Student: The target is bacterial endonuclease V, with this sequence: MDNPGSGADLKLRHVHPWDLSPAEARALQMRLAPRVVREDRLGEIRRVAGVDVGFEEGGRITRAVVSVLSWPELAPLEDVVARSPTRFPYVPGLLSFRELPAVLEALEGLSALPDLLFCDGQGIAHPRRFGIAAHLGVLTDLPAIGVGKTRLIGTHEAVPEERGAWRALYDKEEVIGAVLRTRTRVKPVYVSVGHCLSLETAVELVLKAAPRYRLPEPIRRADRLASQSTGRDQVLHGGVCSSP

The starting design is a 70-residue minibinder: QINVPFELTSEQLREFVKKHGKYVVEHPGKVFEIMVKNLREALPDASKEEIELIAREAVAYFKKQYRRLQ

Computed backbone of the complex, before any changes:
Amino acid sequence: MDNPGSGADLKLRHVHPWDLSPAEARALQMRLAPRVVREDRLGEIRRVAGVDVGFEEGGRITRAVVSVLSWPELAPLEDVVARSPTRFPYVPGLLSFRELPAVLEALEGLSALPDLLFCDGQGIAHPRRFGIAAHLGVLTDLPAIGVGKTRLIGTHEAVPEERGAWRALYDKEEVIGAVLRTRTRVKPVYVSVGHCLSLETAVELVLKAAPRYRLPEPIRRADRLASQSTGRDQVLHGGVCSSP
Amino acid sequence: QINVPFELTSEQLREFVKKHGKYVVEHPGKVFEIMVKNLREALPDASKEEIELIAREAVAYFKKQYRRLQ
């Protein structure tokens, strides 16, 4: 079997150091947040990825998972797991500095880049408008959506119970996201722009990515693989597994 | 009384979550209030709104870490 080529040619739009103090990291968030594009800059979508993170060796190793599914079929195409030393301490509001080095390494391991990222976490629905989905989107210049399981900031009116219903999430008078009912009578999700999307397009894409369950399928798959209990670390095509 | 930390190494985070994670899941409101107090002292120039938003993120993060350890 021929060695598959390392495929994705990931070229970062922005490069910054990762060994920052908390104050330097916050300043970086403030500097880069204006680079978030909140309008549609999408091409054809054929591949979507879910992104999630776990830890190994008592937290010394960050394990990132990127799961690529076909669009709109949501069939698994490729999973990549990357491991990187955890170099940034836990500091509230700066979680992307702990997690993204491993995520970027996982993206580099893909055979082809996705057209859209679904991130477990916030986009601009963040104190400095720079949650993990926004940070990742700006660095990679890939369209990105944050999908949160809980509300972290903002206020909203009651969301109707039917699938597809949503309400704007406000921080003061700024719309920073949407509270979206992906499944009738099930808790909503918190959608926010990461990069290269309008909020309305992000809502539509999340709804299409979640045809049966509360969470989008790419995120569900990435979450399962990010569990410390998983017995497998492998890259697959077409569902066939090969070990080292 | 629980002393909720503001900044942690990876090892300190894991130890905190092992020792206190059940309490965080069971009493998130109390952890939130402790975290707000700690953040106000650590970030004297931050607004009340910013401190409370950061504390909410921290509580959600600690809960996720606890569940990943199970």

Where does it sit?

Tutor: Every structure and outcome here comes from computation, with nothing measured at the bench. The binder's third helix runs past the target's loops at Y90 to G93 and R151 to I153, then brings positive side chains to the target's acidic D52, D120 and D223. The binder's opening loop and first helix meet the target around Y90, G58 and G59. Each mutant is made from, and compared with, the best design so far, called the reference.

Student: What happens with L to P at position 53 and E to Y at position 57?

Tutor: That mutant ranks far worse. In the reference, binder L53 rests on target I153, while binder E57 hydrogen bonds to the backbone of target G93 and touches L95 and L152. The mutant has no reliable placement. Proline may disrupt the third helix and tyrosine may crowd the site, but their effects cannot be separated.

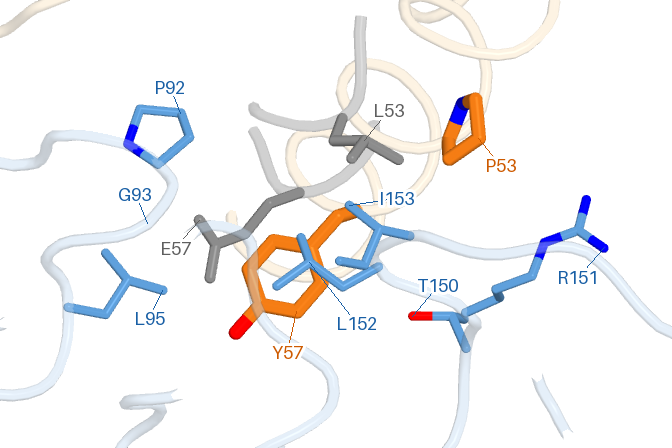
E to Y at position 57 and L to P at position 53 near target G93, L152 and I153, with old side chains gray, new ones orange and target residues blue. Dashes in these pictures mark polar contacts in a single prediction; a bond that most other predictions lack is treated as absent in the text.

Student: And E to Q at position 11?

Tutor: It is far less likely to bind, by the model. Binder E11 only grazes target G58, yet removing its charge leaves the pose uncertain. The contacts do not explain this.

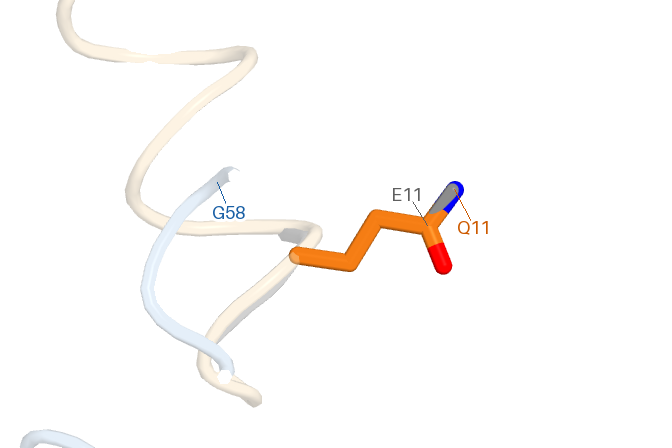
E to Q at position 11, beside target G58.

Student: What about F to W at position 62?

Tutor: The swap is expected to reduce affinity greatly. Binder F62, in the third helix, lies against target Y90. The larger tryptophan ring may not fit there, though no dependable pose is available to confirm that.

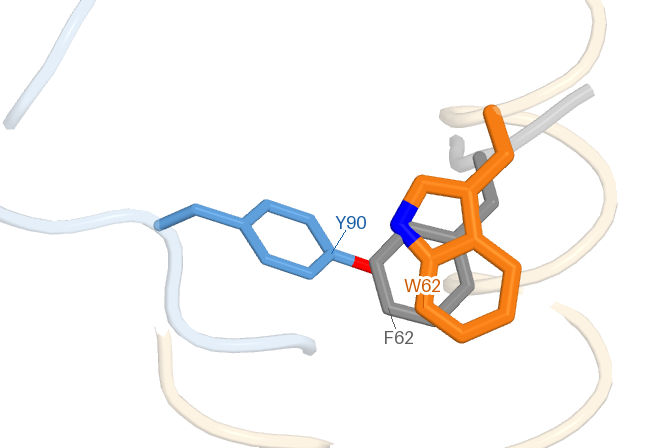
F to W at position 62, beside target Y90.

Student: How do L to A at position 8 and L to F at position 69 fare?

Tutor: They rank worse. In the binder's opening loop, A8 keeps the backbone hydrogen bond with target Y90 but loses leucine's packing against it, and binder F6 leaves target P92. Position 69 has no steady target contact either way. Lost packing is a plausible cause, though neither swap is isolated.

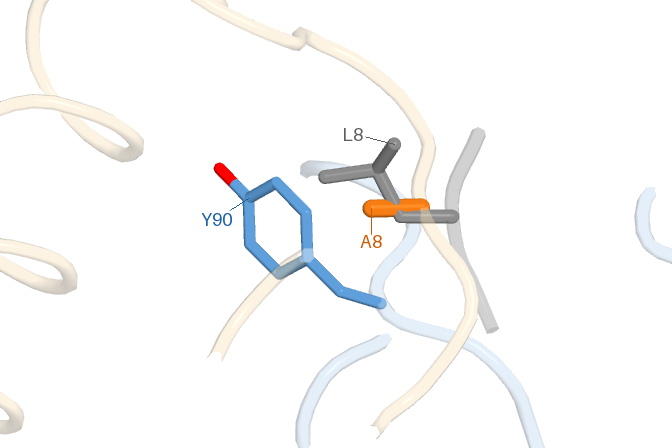
L to A at position 8, next to target Y90.

Student: Take E to Y at position 7 with R to N at position 68.

Tutor: That pair is predicted to bind far more weakly. Binder E7 lies on target V91. Binder R68 forms salt bridges with target D52 and D223 and a hydrogen bond to the V53 backbone. The mutant cannot be placed with confidence. Short, neutral asparagine probably cannot bridge those acids, but the tyrosine may also contribute.

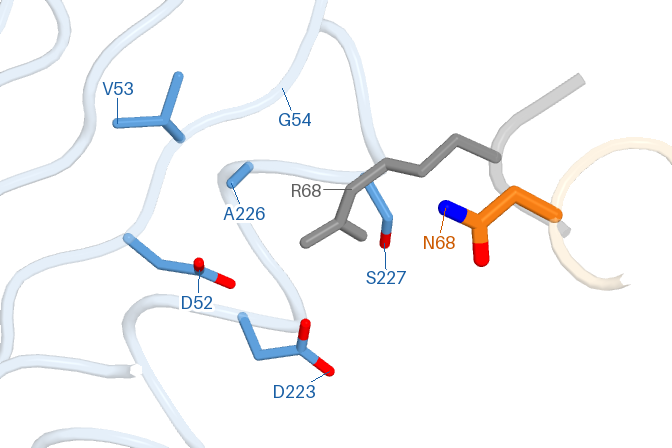
R to N at position 68, among target D52, V53 and D223.

Student: What does E to D at position 50 do?

Tutor: It is far inferior by the score. Binder E50, early in the third helix, makes a salt bridge with target R128. Aspartate keeps the charge but is shorter, so reach may matter. The mutant's pose is too uncertain to tell.

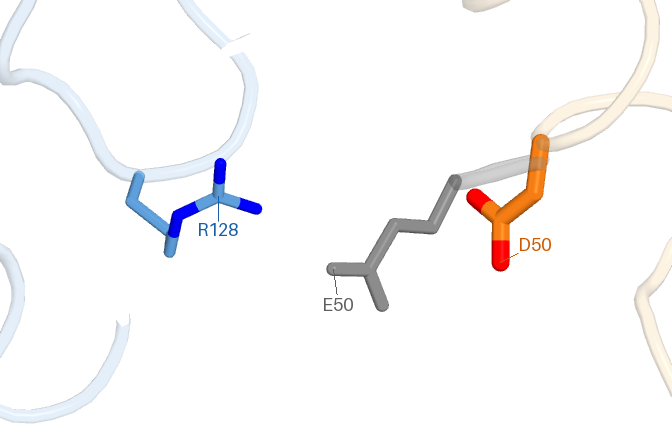
E to D at position 50, near target R128.

Student: And L to M at position 8?

Tutor: This one ranks worse. Binder L8 meets target Y90 through both backbone and side chain, whereas the methionine version finds no convincing pose. Branched leucine may support this loop better than a flexible methionine or a small alanine.

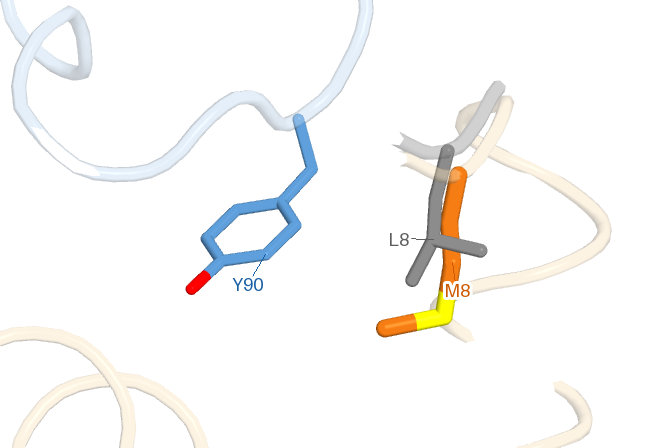
L to M at position 8, beside target Y90.

Student: What about Y to L at position 61, F to V at position 62 and Q to F at position 65?

Tutor: Together they are expected to reduce affinity sharply, so the start remains the reference. Binder Y61 and F62 both press on target Y90, with Y61 also touching target L95 and hydrogen bonding to R98. Binder Q65 rests on target F55. No trustworthy pose emerges. Losing the rings around Y90 could be costly, but no single swap can be blamed.

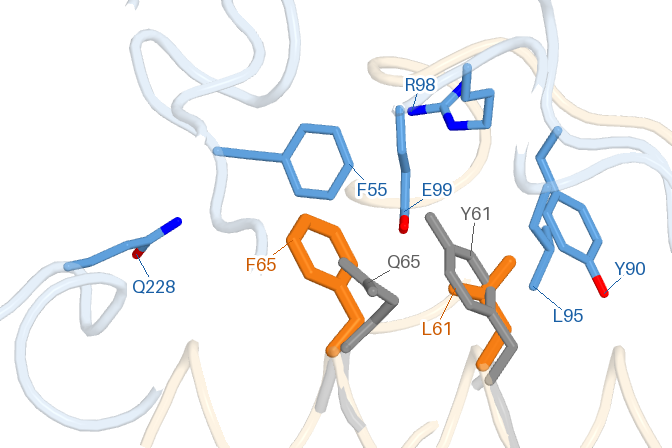
Y to L at position 61 and Q to F at position 65, laid onto the reference pose near target F55, Y90 and R98.

Student: How does L to F at position 53 fare?

Tutor: It is predicted to bind far more tightly and becomes the reference. Where leucine touches target I153, phenylalanine meets target G93, P127 and L152. Binder E57 and the backbone of binder A58 gain hydrogen bonds to target Y90, although binder F6 and L8 lose packing and binder R56 loses its bond to target L152. The benefit may come from how the helix settles, rather than from the ring as such.

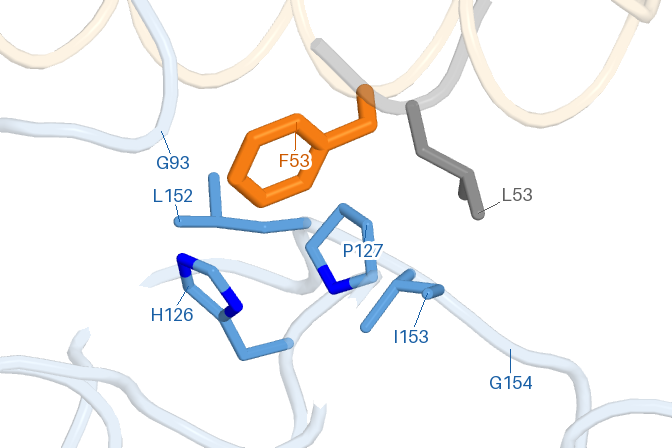
L to F at position 53, among target G93, P127, L152 and I153.

Student: What of R to T at position 14, E to A at position 41 and I to L at position 54?

Tutor: The mutant ranks better, and all three swaps carry forward. Binder T14 keeps arginine's contact with target G58 and adds a hydrogen bond to its backbone, a natural partner for a short polar side chain. Binder L54 sits on target P92 as isoleucine does, and position 41 makes no lasting contact. Binder L8 and L13 gain packing against target Y90, while binder E57 loses its bond there. The credit cannot be divided.

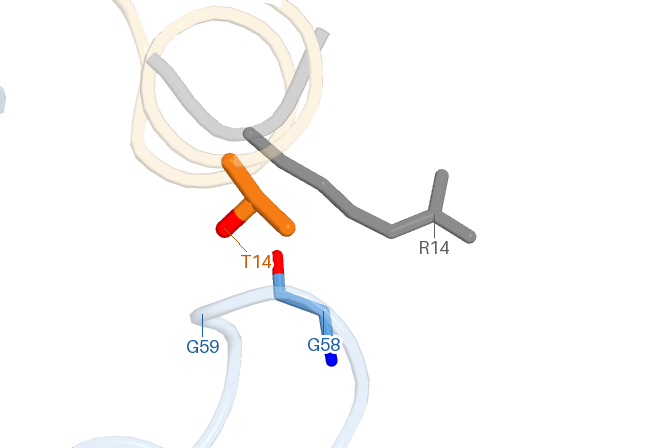
R to T at position 14, near target G58 and G59.

Student: And F to P at position 6 with F to A at position 53?

Tutor: That design is more likely to bind, by the model, and is the new reference. Binder P6 only brushes target P92, where phenylalanine packs. Binder A53 keeps target L152 and I153 but gives up Q122, H126 and P127. Binder E57 and A58 regain their hydrogen bonds to target Y90, as L8 and L13 lose their packing on it. A ring at 53 thus appears dispensable, at least alongside P6.

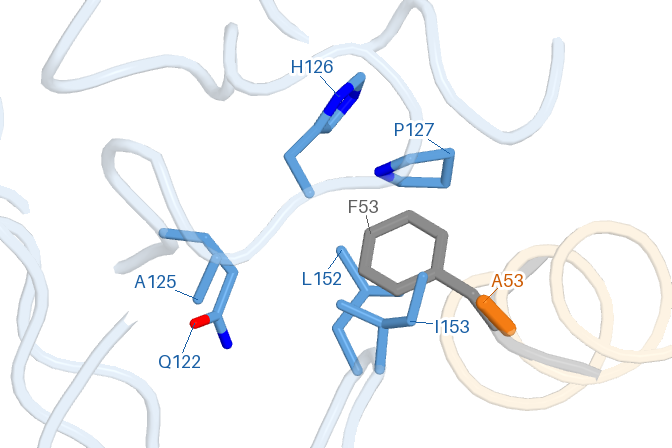
F to A at position 53, near target H126, P127, L152 and I153.

Student: What about P to F at position 6, S to P at position 10 and H to K at position 27?

Tutor: The combination is inferior by the score. Binder S10 hydrogen bonds to target R98 and the G59 backbone. Proline touches target G59 and T86 but cannot supply those bonds. Binder F6 returns to target P92, binder E57 and A58 lose their bonds to target Y90, and position 27 has no stable contact. The lost hydrogen bonds may outweigh the added packing.

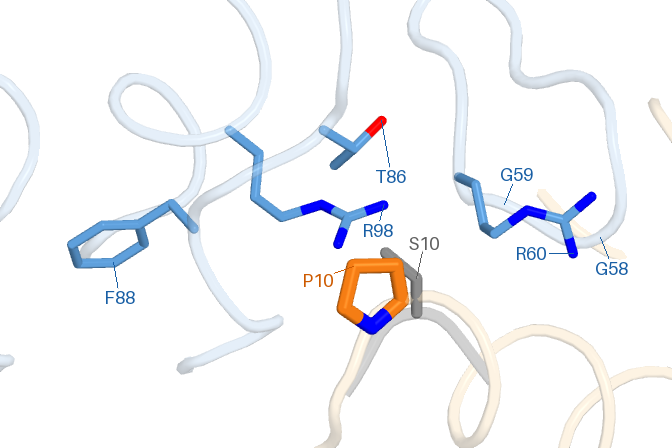
S to P at position 10, near target G59, T86 and R98.

Student: How about L to H at position 54?

Tutor: It is predicted to bind more weakly. Histidine keeps leucine's contact with target P92 and adds target P127, so extra contact is no guarantee. These prolines may prefer a nonpolar neighbor such as leucine or isoleucine.

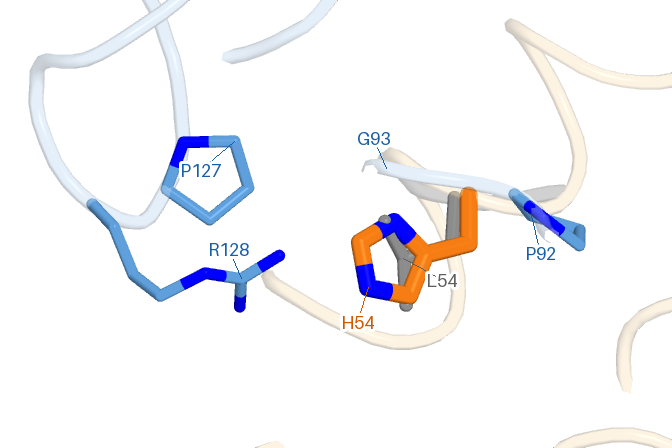
L to H at position 54, near target P92 and P127.

Student: And L to F at position 39 with E to R at position 57?

Tutor: They rank far worse. Binder L39, in the second helix, hardly reaches target P92, while binder E57 hydrogen bonds to target Y90 and the G93 backbone. The mutant's placement is unreliable. Arginine cannot accept hydrogen bonds as glutamate does, which makes it a suspect, though the phenylalanine may share the blame.

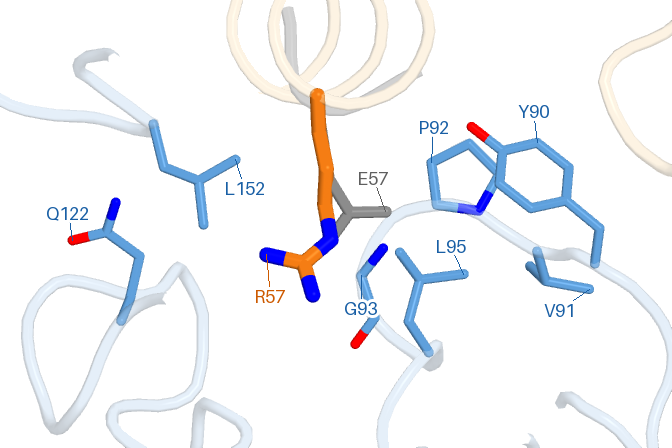
E to R at position 57, near target Y90, P92 and G93.

Student: What happens with P to F at position 6, S to P at position 10 and K to E at position 48?

Tutor: This mutant is less likely to bind, by the model. Position 48 has no steady target contact, and binder F6 lies against target V91 and P92. Again the hydrogen bonds of binder S10 disappear, along with those from binder E57 and A58 to target Y90. The repetition points to the shared swaps at 6 and 10 without separating them.

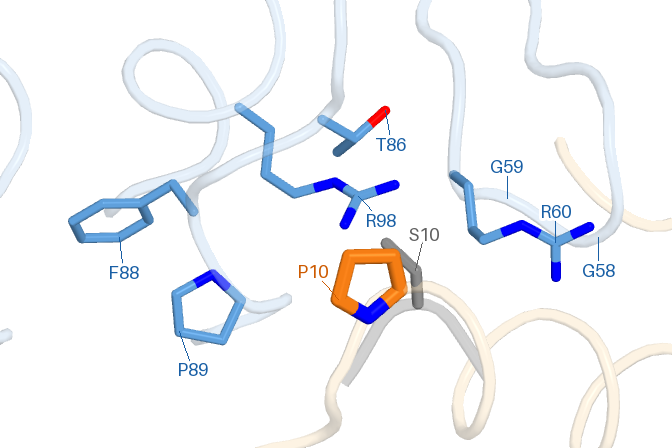
S to P at position 10, among target G59, T86, P89 and R98.

Student: What does E to V at position 57 do?

Tutor: It is expected to reduce affinity greatly. Valine still touches target L152 but loses the hydrogen bonds to target Y90 and G93 and the contact with P92. Binder A58 also lets go of Y90. As a lone swap, it suggests that this loop needs glutamate's reach and polar tip.

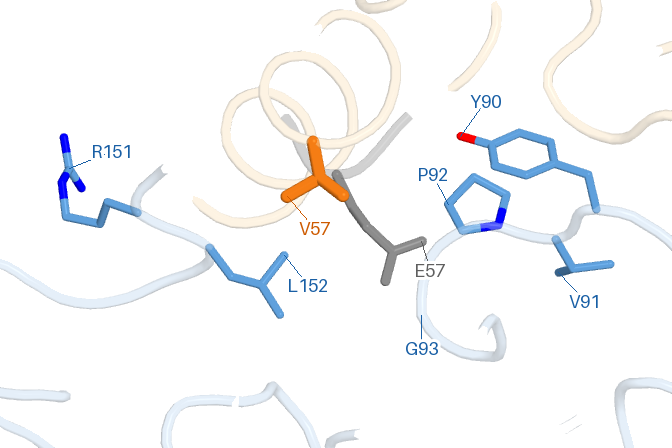
E to V at position 57, near target Y90, G93 and L152.

Student: Which design is best overall?

Tutor: The current reference, which ranks far better than the start and has a confidently predicted interface. It carries F to P at position 6, R to T at position 14, E to A at position 41, L to A at position 53 and I to L at position 54.

Its sequence is: QINVPPELTSEQLTEFVKKHGKYVVEHPGKVFEIMVKNLRAALPDASKEEIEALAREAVAYFKKQYRRLQ

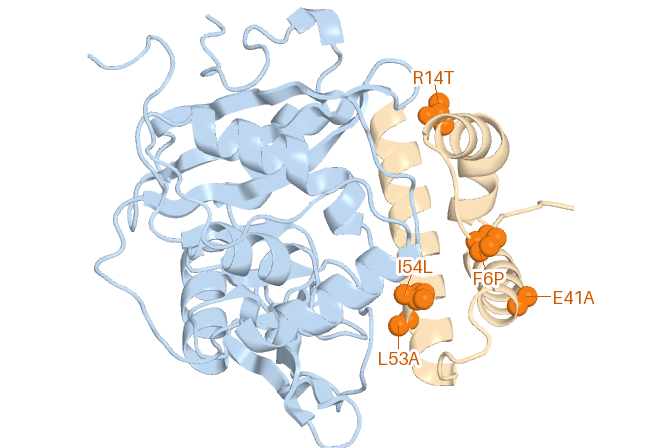
The whole final complex, with the target pale blue, the binder pale orange and side chains that differ from the start as orange spheres.

Student: So what does this target want from a binder?

Tutor: The predictions favor an interface carried mainly by the third helix. That means glutamate at 57 for target Y90 and G93, glutamate at 50 for target R128, and a nonpolar side chain at 54 for target P92. The best design also keeps binder Y61 and F62 around target Y90, and positive K64, R67 and R68 facing the target's acids, though of these only position 62 is changed alone. Position 53 accommodates phenylalanine, or alanine alongside proline at 6. Near the binder's beginning, the favored designs have leucine at 8 and small hydroxyl side chains at 10 and 14 for the backbone of target G59 and G58.

The predictions disfavor valine at 57, aspartate at 50, histidine at 54, tryptophan at 62, methionine at 8 and glutamine at 11. Proline at 10 or 53 also looks risky, though each appears only with other swaps.